The target is an Ig-like domain-containing protein from Bacillus, and the sequence used here may represent just one of its domains.

Target sequence: MAGNPSELSNELSVTTKPAPVPDPESISVSPSSKTLNVGETQQITATVSPSGADQGVTYTSSNTSIATVTSSGKVTAVAAGSATITVKSKVKTTVKNTVSITVVDPAPSGGE

The binder was a nanobody (VHH). Its residues are numbered sequentially along the chain, not by an antibody numbering scheme.

Starting sequence: EVQLVESGGGLVQAGGSLRLSCVASGITIDGDLMAWYRQPPGNERDWVATITEEGTYYADSVKGRFTVSRDNAKNTLYLQMNSLEPEDTATYYCWDAEYKIWGQGTLVTVSS

Folding the sequences together gives this model.
């Protein structure tokens, strides 16, 4: 029998208010580009600015047959080619950045 | 001793099917990124398909006709090849990204 403002919150987002912080303005990514051999992985580090803003991001690959990315930003190199990973703020989706991934094939047995 | 051994190649008429096997010994393949490549006579080794824990990925030339799979209990990677065309003629190799090893290859010849 909690105070009844909480039942109203089932229909409203008011009780889930974000921290009283600035909106995201930009995302920095590291690395900004990477060349990977097939089977290698690369963790993307994403930092949303200003530092008080919500840090949540999503990751998408332009071609998952070349490179995949997890929800935590771990890239896996699948096959030779180029793919772009787009990193977007969850709370302001117009704020985004990209990581360029180039994948190269493994060397054949017995040399190049 | 660590090795990958392909089998199941042979001569087949256009439109036919083959299933290639790649049996691993000395390692377990569970969880590894593995791939099939092929080398047509007189040409470079080309990517065919990749399997990861997250899914399967295919070169455009084989999509819809080829299926990569694995049986971890048998420590075996498979390539099911349907609707074969003369352009599929090649030596087929499996590759394990974790251990960076190739199999010896199995020859597939598709006659018209």
């Amino acid at each position: 029998m909690a105070g009844n403002p909480s039942e109203l919150s089932n229909e409203l987002s008011v009780t889930t208010k974000p921290a009283p912080v600035p909106d995201p303005e930009s995302i920095s990514v590291s690395p900004s580009s990477k060349t990977l051999n097939v089977g290698e992985t690369q963790q993307i580090t994403a930092t949303v600015s200003p530092s008080g803003a919500d840090q949540g991001v999503t990751y998408t690959s332009s071609n998952t047959s070349i490179a995949t990315v997890t929800s935590s930003g771990k890239v896996t190199a699948v096959a030779a080619g180029s793919a772009t990973i787009t990193v977007k703020s969850k709370v302001k989706t117009t704020v985004k950045n990209t990581v360029s991934i180039t994948v190269v094939d493994p060397a054949p047995s017995g040399g190049e | 001793e660590v090795q990958l051994v392909e089998s199941g190649g042979g001569l087949v008429q256009a439109g036919g099917s083959l299933r290639l096997s790649c049996v691993a010994s000395g390692i377990t393949i569970d969880g590894d990124l593995m791939a099939w490549y092929r080398q047509p006579p007189g040409n470079e080794r080309d990517w065919v398909a990749t399997i990861t824990e997250e899914g399967t990925y295919y070169a455009d030339s084989v999509k819809g006709r080829f299926t990569v799979s694995r049986d971890n209990a048998k420590n075996t990677l498979y390539l099911q090849m349907n609707s074969l065309e003369p352009e599929d003629t090649a030596t087929y190799y499996c590759w394990d990204a974790e251990y960076k090893i190739w199999g010896q290859g199995t020859l597939v010849t598709v006659s018209s």

The site comprised target strand residues G39, E40, T68, T76 and A77, along with loops bearing V38, T64, V78, A79 and the proline-rich stretch from D105 to S109. All structures and binding outcomes below are computational estimates, and none has been measured.

At the start, the binder's framework residues Y37, R45 and W102 held the proline-rich stretch, and its W47 lay against target A79. The CDRs met the target around V38, G39 and V78. Each new design was built on the incumbent, the best design so far, and compared with it.

Here's what Y57->N/A97->E did in the prediction: it lowered affinity sharply. Binder Y57, in CDR2, had spread its ring across target T64, S65, T68 and V78, while A97, in CDR3, only grazed V38 and G39. The variant had no reliable docked arrangement. Either losing the ring or adding a charge could have been responsible.

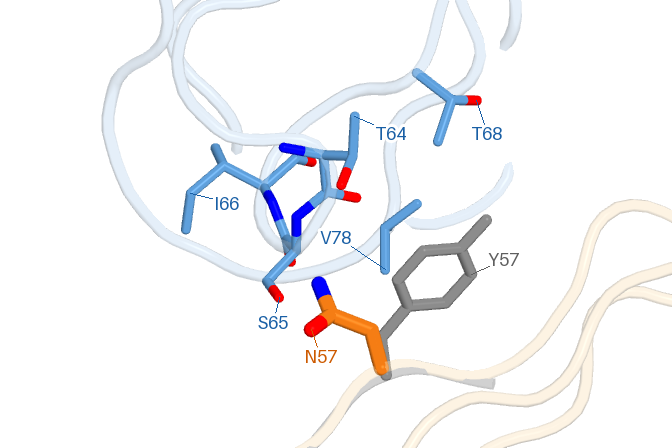
Y57->N laid onto the earlier design's pose near T64, S65, T68 and V78, with the old side chain gray, the new one orange and target residues blue. These views use one predicted model apiece and draw its polar contacts as dashes; the discussion ignores those that don't recur across predictions.

Variant L33->V gave a predicted affinity gain and became the incumbent. This CDR1 position touched target G39 before and after, but CDR3 changed its grip: W95 traded packing on target V38 for a hydrogen bond to its backbone, A97 settled against G39, and K100 formed a salt bridge with E40. Binder Y57 let go of T64 and S65. Glycine leaves the backbone exposed, and the shorter valine may have let the binder approach it more closely.

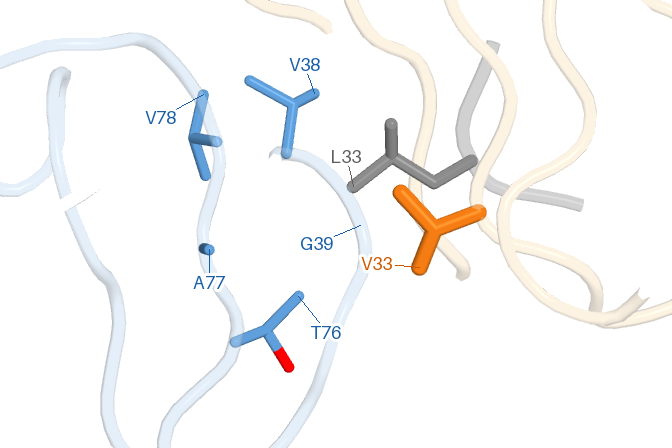
L33->V beside target V38, G39 and T76.

A97->L seemed to diminish predicted affinity greatly. The binder's alanine had rested its methyl group on target G39, and with leucine the complex could not be modelled with confidence. There was probably too little room for a branched side chain.

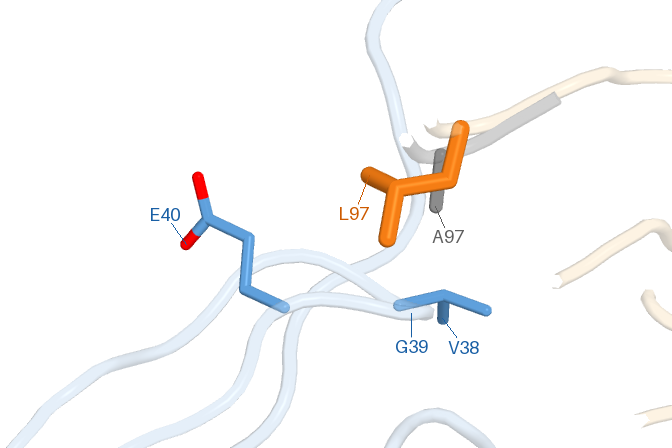
A97->L near target V38, G39 and E40.

A97->T: a much worse binder, by prediction. Threonine kept the contact with target G39 and added a hydrogen bond to its backbone, but binder W95 lost its bond to V38. Even this modest enlargement may have disturbed the fit. A new hydrogen bond is not necessarily a net gain.

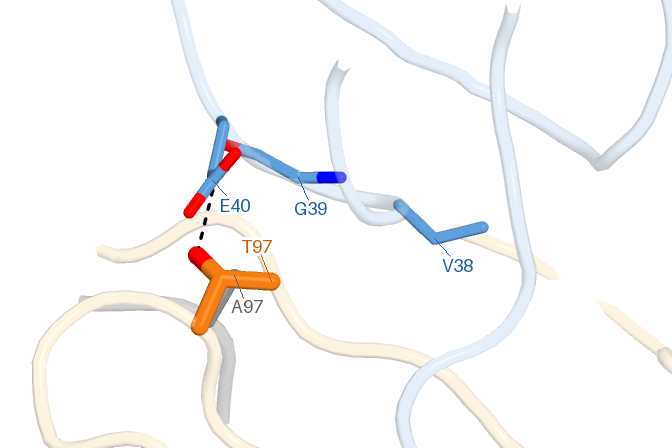
A97->T near target V38, G39 and E40.

Here's what A97->R did to this binder: it cut computed affinity severely. Target E40 might look like a partner for arginine, but no dependable complex emerged to replace alanine's close fit on G39. Size again offered the simplest explanation.

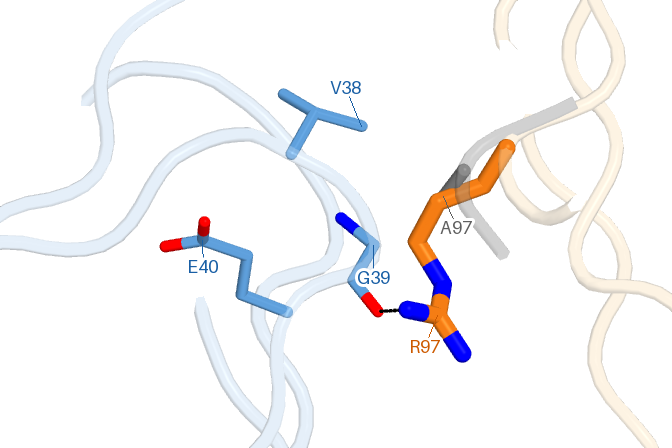
A97->R near target V38, G39 and E40.

Variant V33->F brought a predicted loss of affinity. Where the binder's valine had touched only G39, the ring also reached target V38, T76, A77 and V78. However, the hydrogen bonds from binder T50 to the V78 backbone and from W95 to the V38 backbone disappeared, as did the K100 salt bridge. The ring apparently gained its packing by holding polar partners apart.

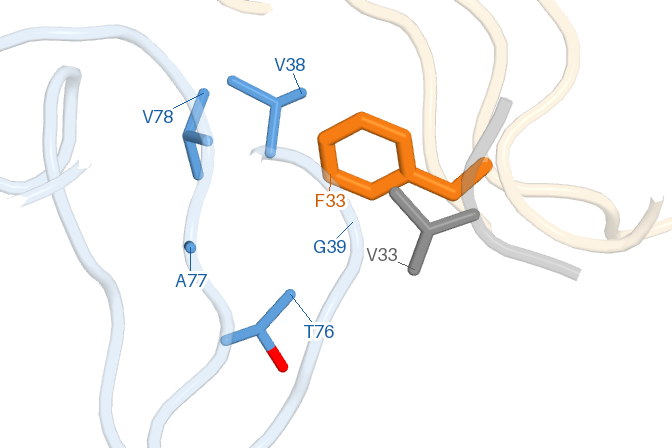
V33->F among target V38, G39, T76, A77 and V78.

A35->Y/W95->R seemed to weaken modelled binding drastically. Binder A35, in CDR1, had just brushed target V38, while W95 bonded to the V38 backbone and lay against P106. No trustworthy binding mode remained. Crowding by tyrosine and the loss of tryptophan's flat ring were both plausible causes.

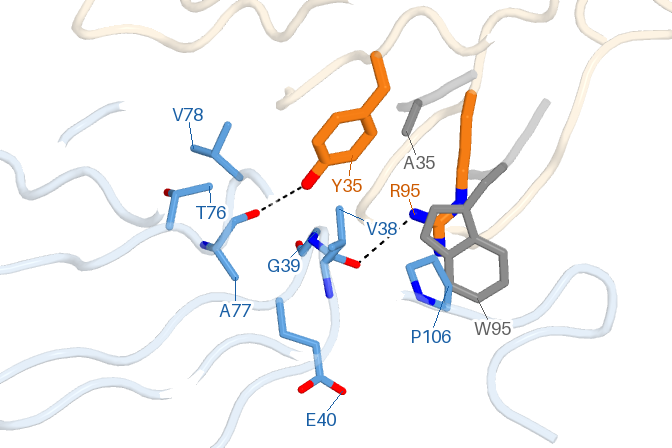
A35->Y/W95->R near target V38, G39 and P106.

Y57->L: a weaker predicted binder. The binder's tyrosine had covered target T68 and V78, whereas leucine kept V78 and exchanged T68 for S65. Hydrophobic character alone evidently fell short, perhaps because a broad ring covers this patch better.

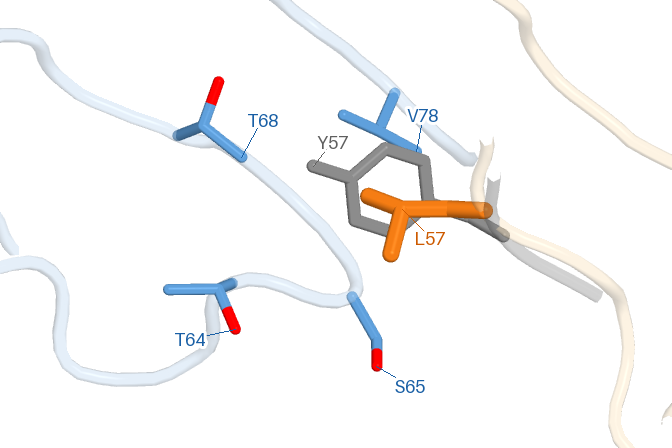
Y57->L near target S65, T68 and V78.

Here's what A35->P/W95->T did in the model: it lowered affinity steeply. Threonine was ill suited to span target V38 and P106 as the binder's tryptophan had, and proline may have strained the strand at position 35, near V38. The variant's placement was uncertain, and neither substitution could be blamed alone.

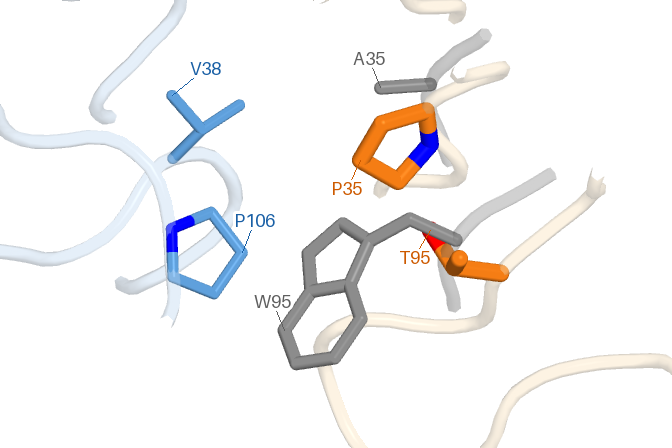
A35->P/W95->T near target V38 and P106.

Variant E98->K/I101->L produced a predicted gain in affinity and took over as the incumbent. Neither CDR3 position touched the target consistently, before or after, although binder V33 gained a contact with target T76. A change in loop shape, or a charge better suited to an acidic target, might have helped. The contacts did not establish the cause or which substitution mattered.

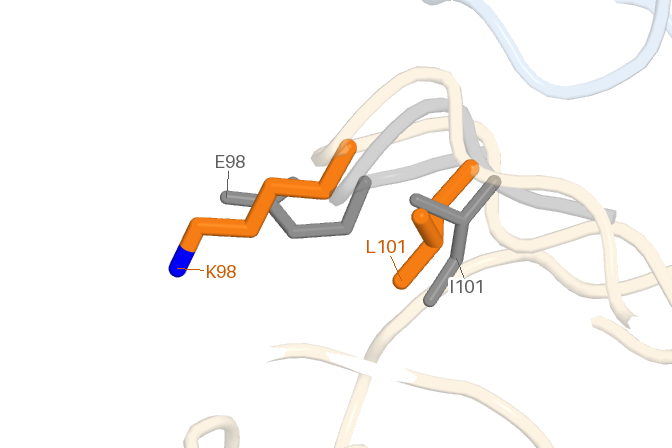
E98->K/I101->L, with no target residue close enough to be drawn.

A35->E/Y57->R seemed to erode computed affinity badly. Binder A35 had sat at the edge of target V38, and Y57 now leaned on V78 alone. Both substitutions put charges beside nonpolar side chains, a possible reason why no convincing complex was found.

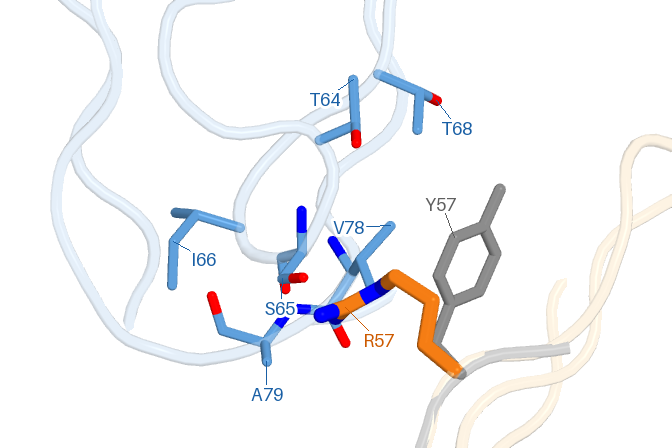
Y57->R laid onto the earlier design's pose near target T64, T68 and V78.

V33->E/Y57->R: a far poorer binder in the prediction. The binder's valine had fitted against target G39 and T76, and its tyrosine against V78, but the variant lacked a well-defined position on the target. Burying glutamate near backbone carbonyls would be costly, though the accompanying arginine prevented a verdict on glutamate alone.

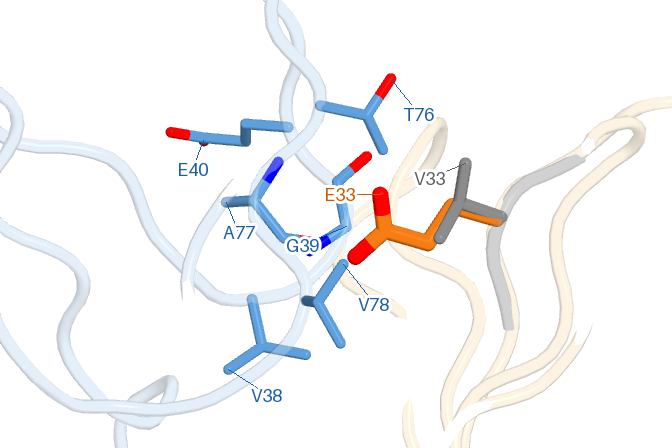
V33->E laid onto the earlier design's pose near target G39, E40 and T76.

Here's what T50->N did to expected affinity: it lowered it greatly. In CDR2, the binder's threonine had both packed against target V78 and hydrogen-bonded to its backbone. With asparagine, the docking became unreliable. An amide can also form hydrogen bonds, but its different reach and lack of a methyl group probably kept it from doing both jobs.

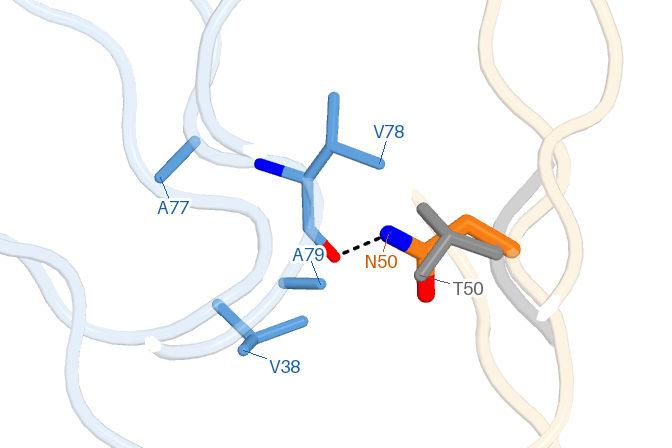
T50->N near target A77, V78 and A79.

Variant T52->L showed a predicted affinity loss. The binder's threonine, in CDR2, had only skimmed target T76, and leucine packed against it with no other contact lost. The contacts did not explain the decline, though this position may prefer a small polar side chain.

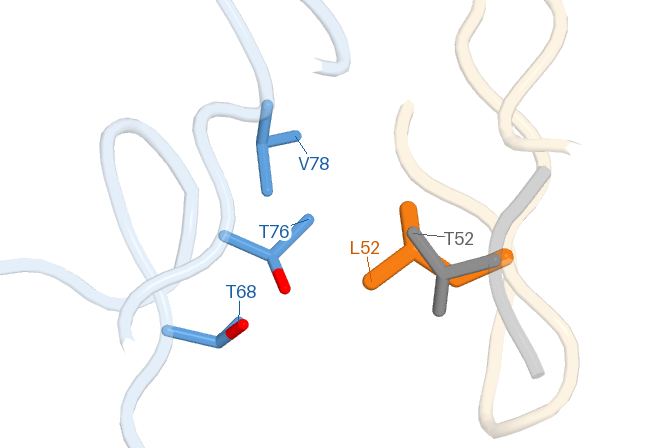
T52->L near target T68, T76 and V78.

V33->F/T52->M seemed to reduce modelled affinity. Phenylalanine again spread beyond target G39 and T76 to V38, A77 and V78, while methionine made firmer contact with T76. Binder W47 gained S65 and V78, and Y57 regained T64. Yet T50 and W95 lost their hydrogen bonds to the target backbone, and A97 left G39. The broken bonds echoed V33->F alone, suggesting that extra packing could not replace them.

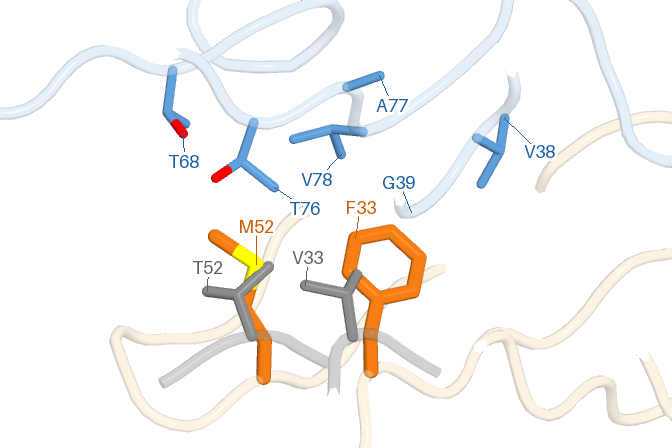
V33->F/T52->M near target V38, G39, T76 and V78.

V33->F/K98->E: a much weaker binder, as computed. The ring made the same broad contacts and binder W95 regained packing on target V38, but both the T50 and W95 hydrogen bonds vanished again, along with A97's contact on G39. Position 98 stayed clear of the target with either charge. The size of the drop hinted that lysine was useful there, without proving it.

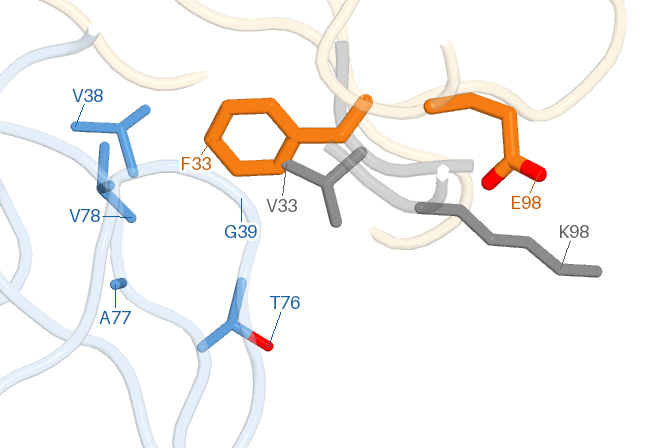
V33->F/K98->E, with target V38, G39, T76, A77 and V78.

Here's what A97->L did when made on this newer incumbent: it again lowered predicted affinity sharply. Alanine's contact with target G39 gave way to a complex too uncertain to interpret. The changes at binder positions 98 and 101 had apparently opened no extra room.

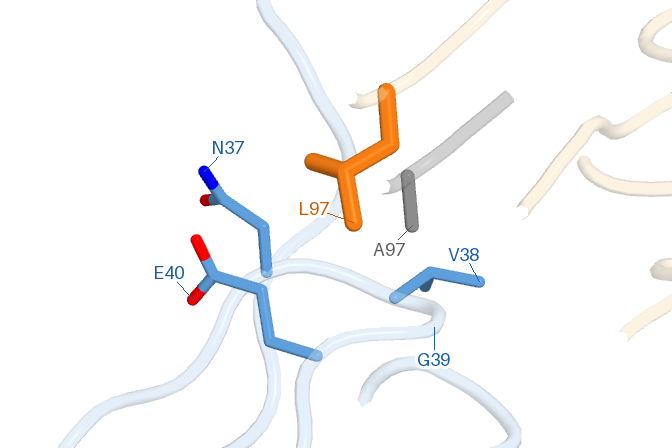
A97->L near target N37, V38, G39 and E40.

Variant A97->Y registered a large predicted loss of affinity. Tyrosine extended alanine's contact with target G39 to V38 and E40, but binder V33 lost T76 and K100 lost its salt bridge with E40. Like the other larger residues here, it probably interfered with the close approach that alanine allowed.

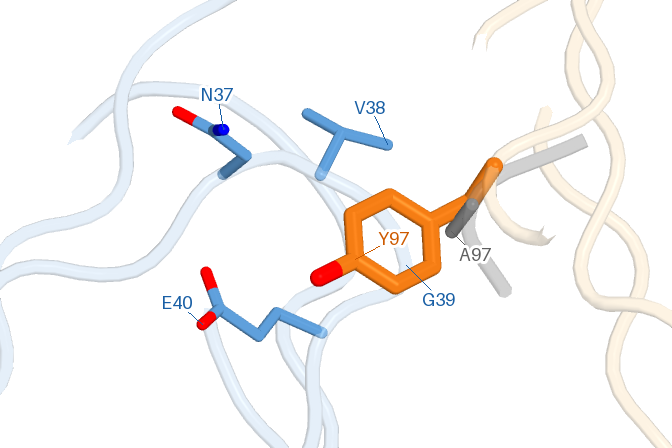
A97->Y near target N37, V38, G39 and E40.

T52->Y seemed to diminish expected affinity substantially. Where the binder's threonine had hardly reached target T76, tyrosine packed on it and hydrogen-bonded to T68. Those contacts did not account for the result, but as with leucine, added bulk here went unrewarded.

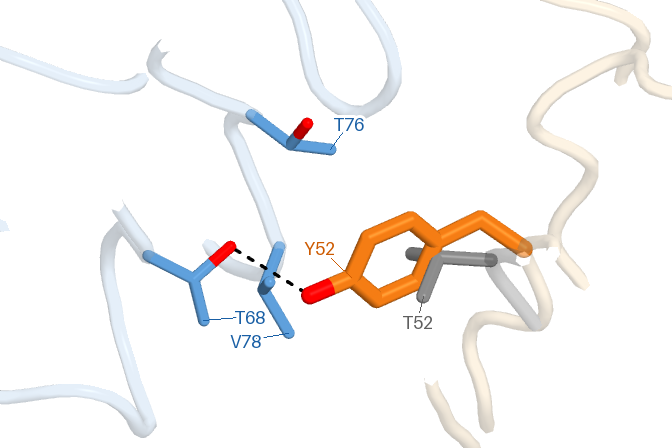
T52->Y near target T68, T76 and V78.

The best design overall carried L33->V/E98->K/I101->L. It was predicted to bind far better than the starting nanobody, and its interface was modelled with confidence.

Final sequence: EVQLVESGGGLVQAGGSLRLSCVASGITIDGDVMAWYRQPPGNERDWVATITEEGTYYADSVKGRFTVSRDNAKNTLYLQMNSLEPEDTATYYCWDAKYKLWGQGTLVTVSS

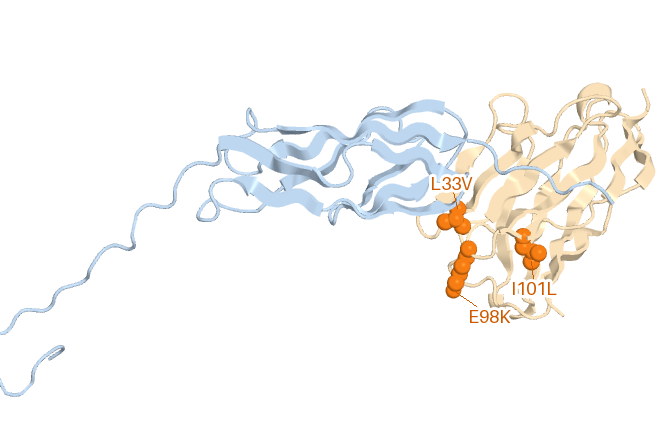
The whole final complex, with the target pale blue, the binder pale orange and the side chains that differ from the start as orange spheres.

Against this target, the predictions favor compact binder side chains facing G39: valine at 33, which also reaches T76, and alanine at 97, where every replacement fared much worse. Around target V78, they favor threonine at 50 for its combined packing and backbone hydrogen bond, and tyrosine at 57 for its broad ring. Binder W95 links the V38 backbone to P106, and K100 pairs with E40. Keeping W95 and the small A35 looks prudent, although both were changed only in double substitutions. Lysine at 98 and leucine at 101 are favored as a pair, without direct contact.

The framework supplies the rest of the modelled interface. Binder Y37 bonds to target D105 and packs on P106, R45 meets P108, W47 covers A79, and W102 lies along P106 to S109 while bonding to the A107 backbone. Aromatic rings suit such a proline-rich surface, though these positions were never varied.

The predictions argue against bulk at binder positions 33, 52 and 97, and suggest caution with charges beside target V38, G39 and V78. They favor a close fit that preserves the backbone hydrogen bonds and the salt bridge over larger side chains that merely touch more of the target.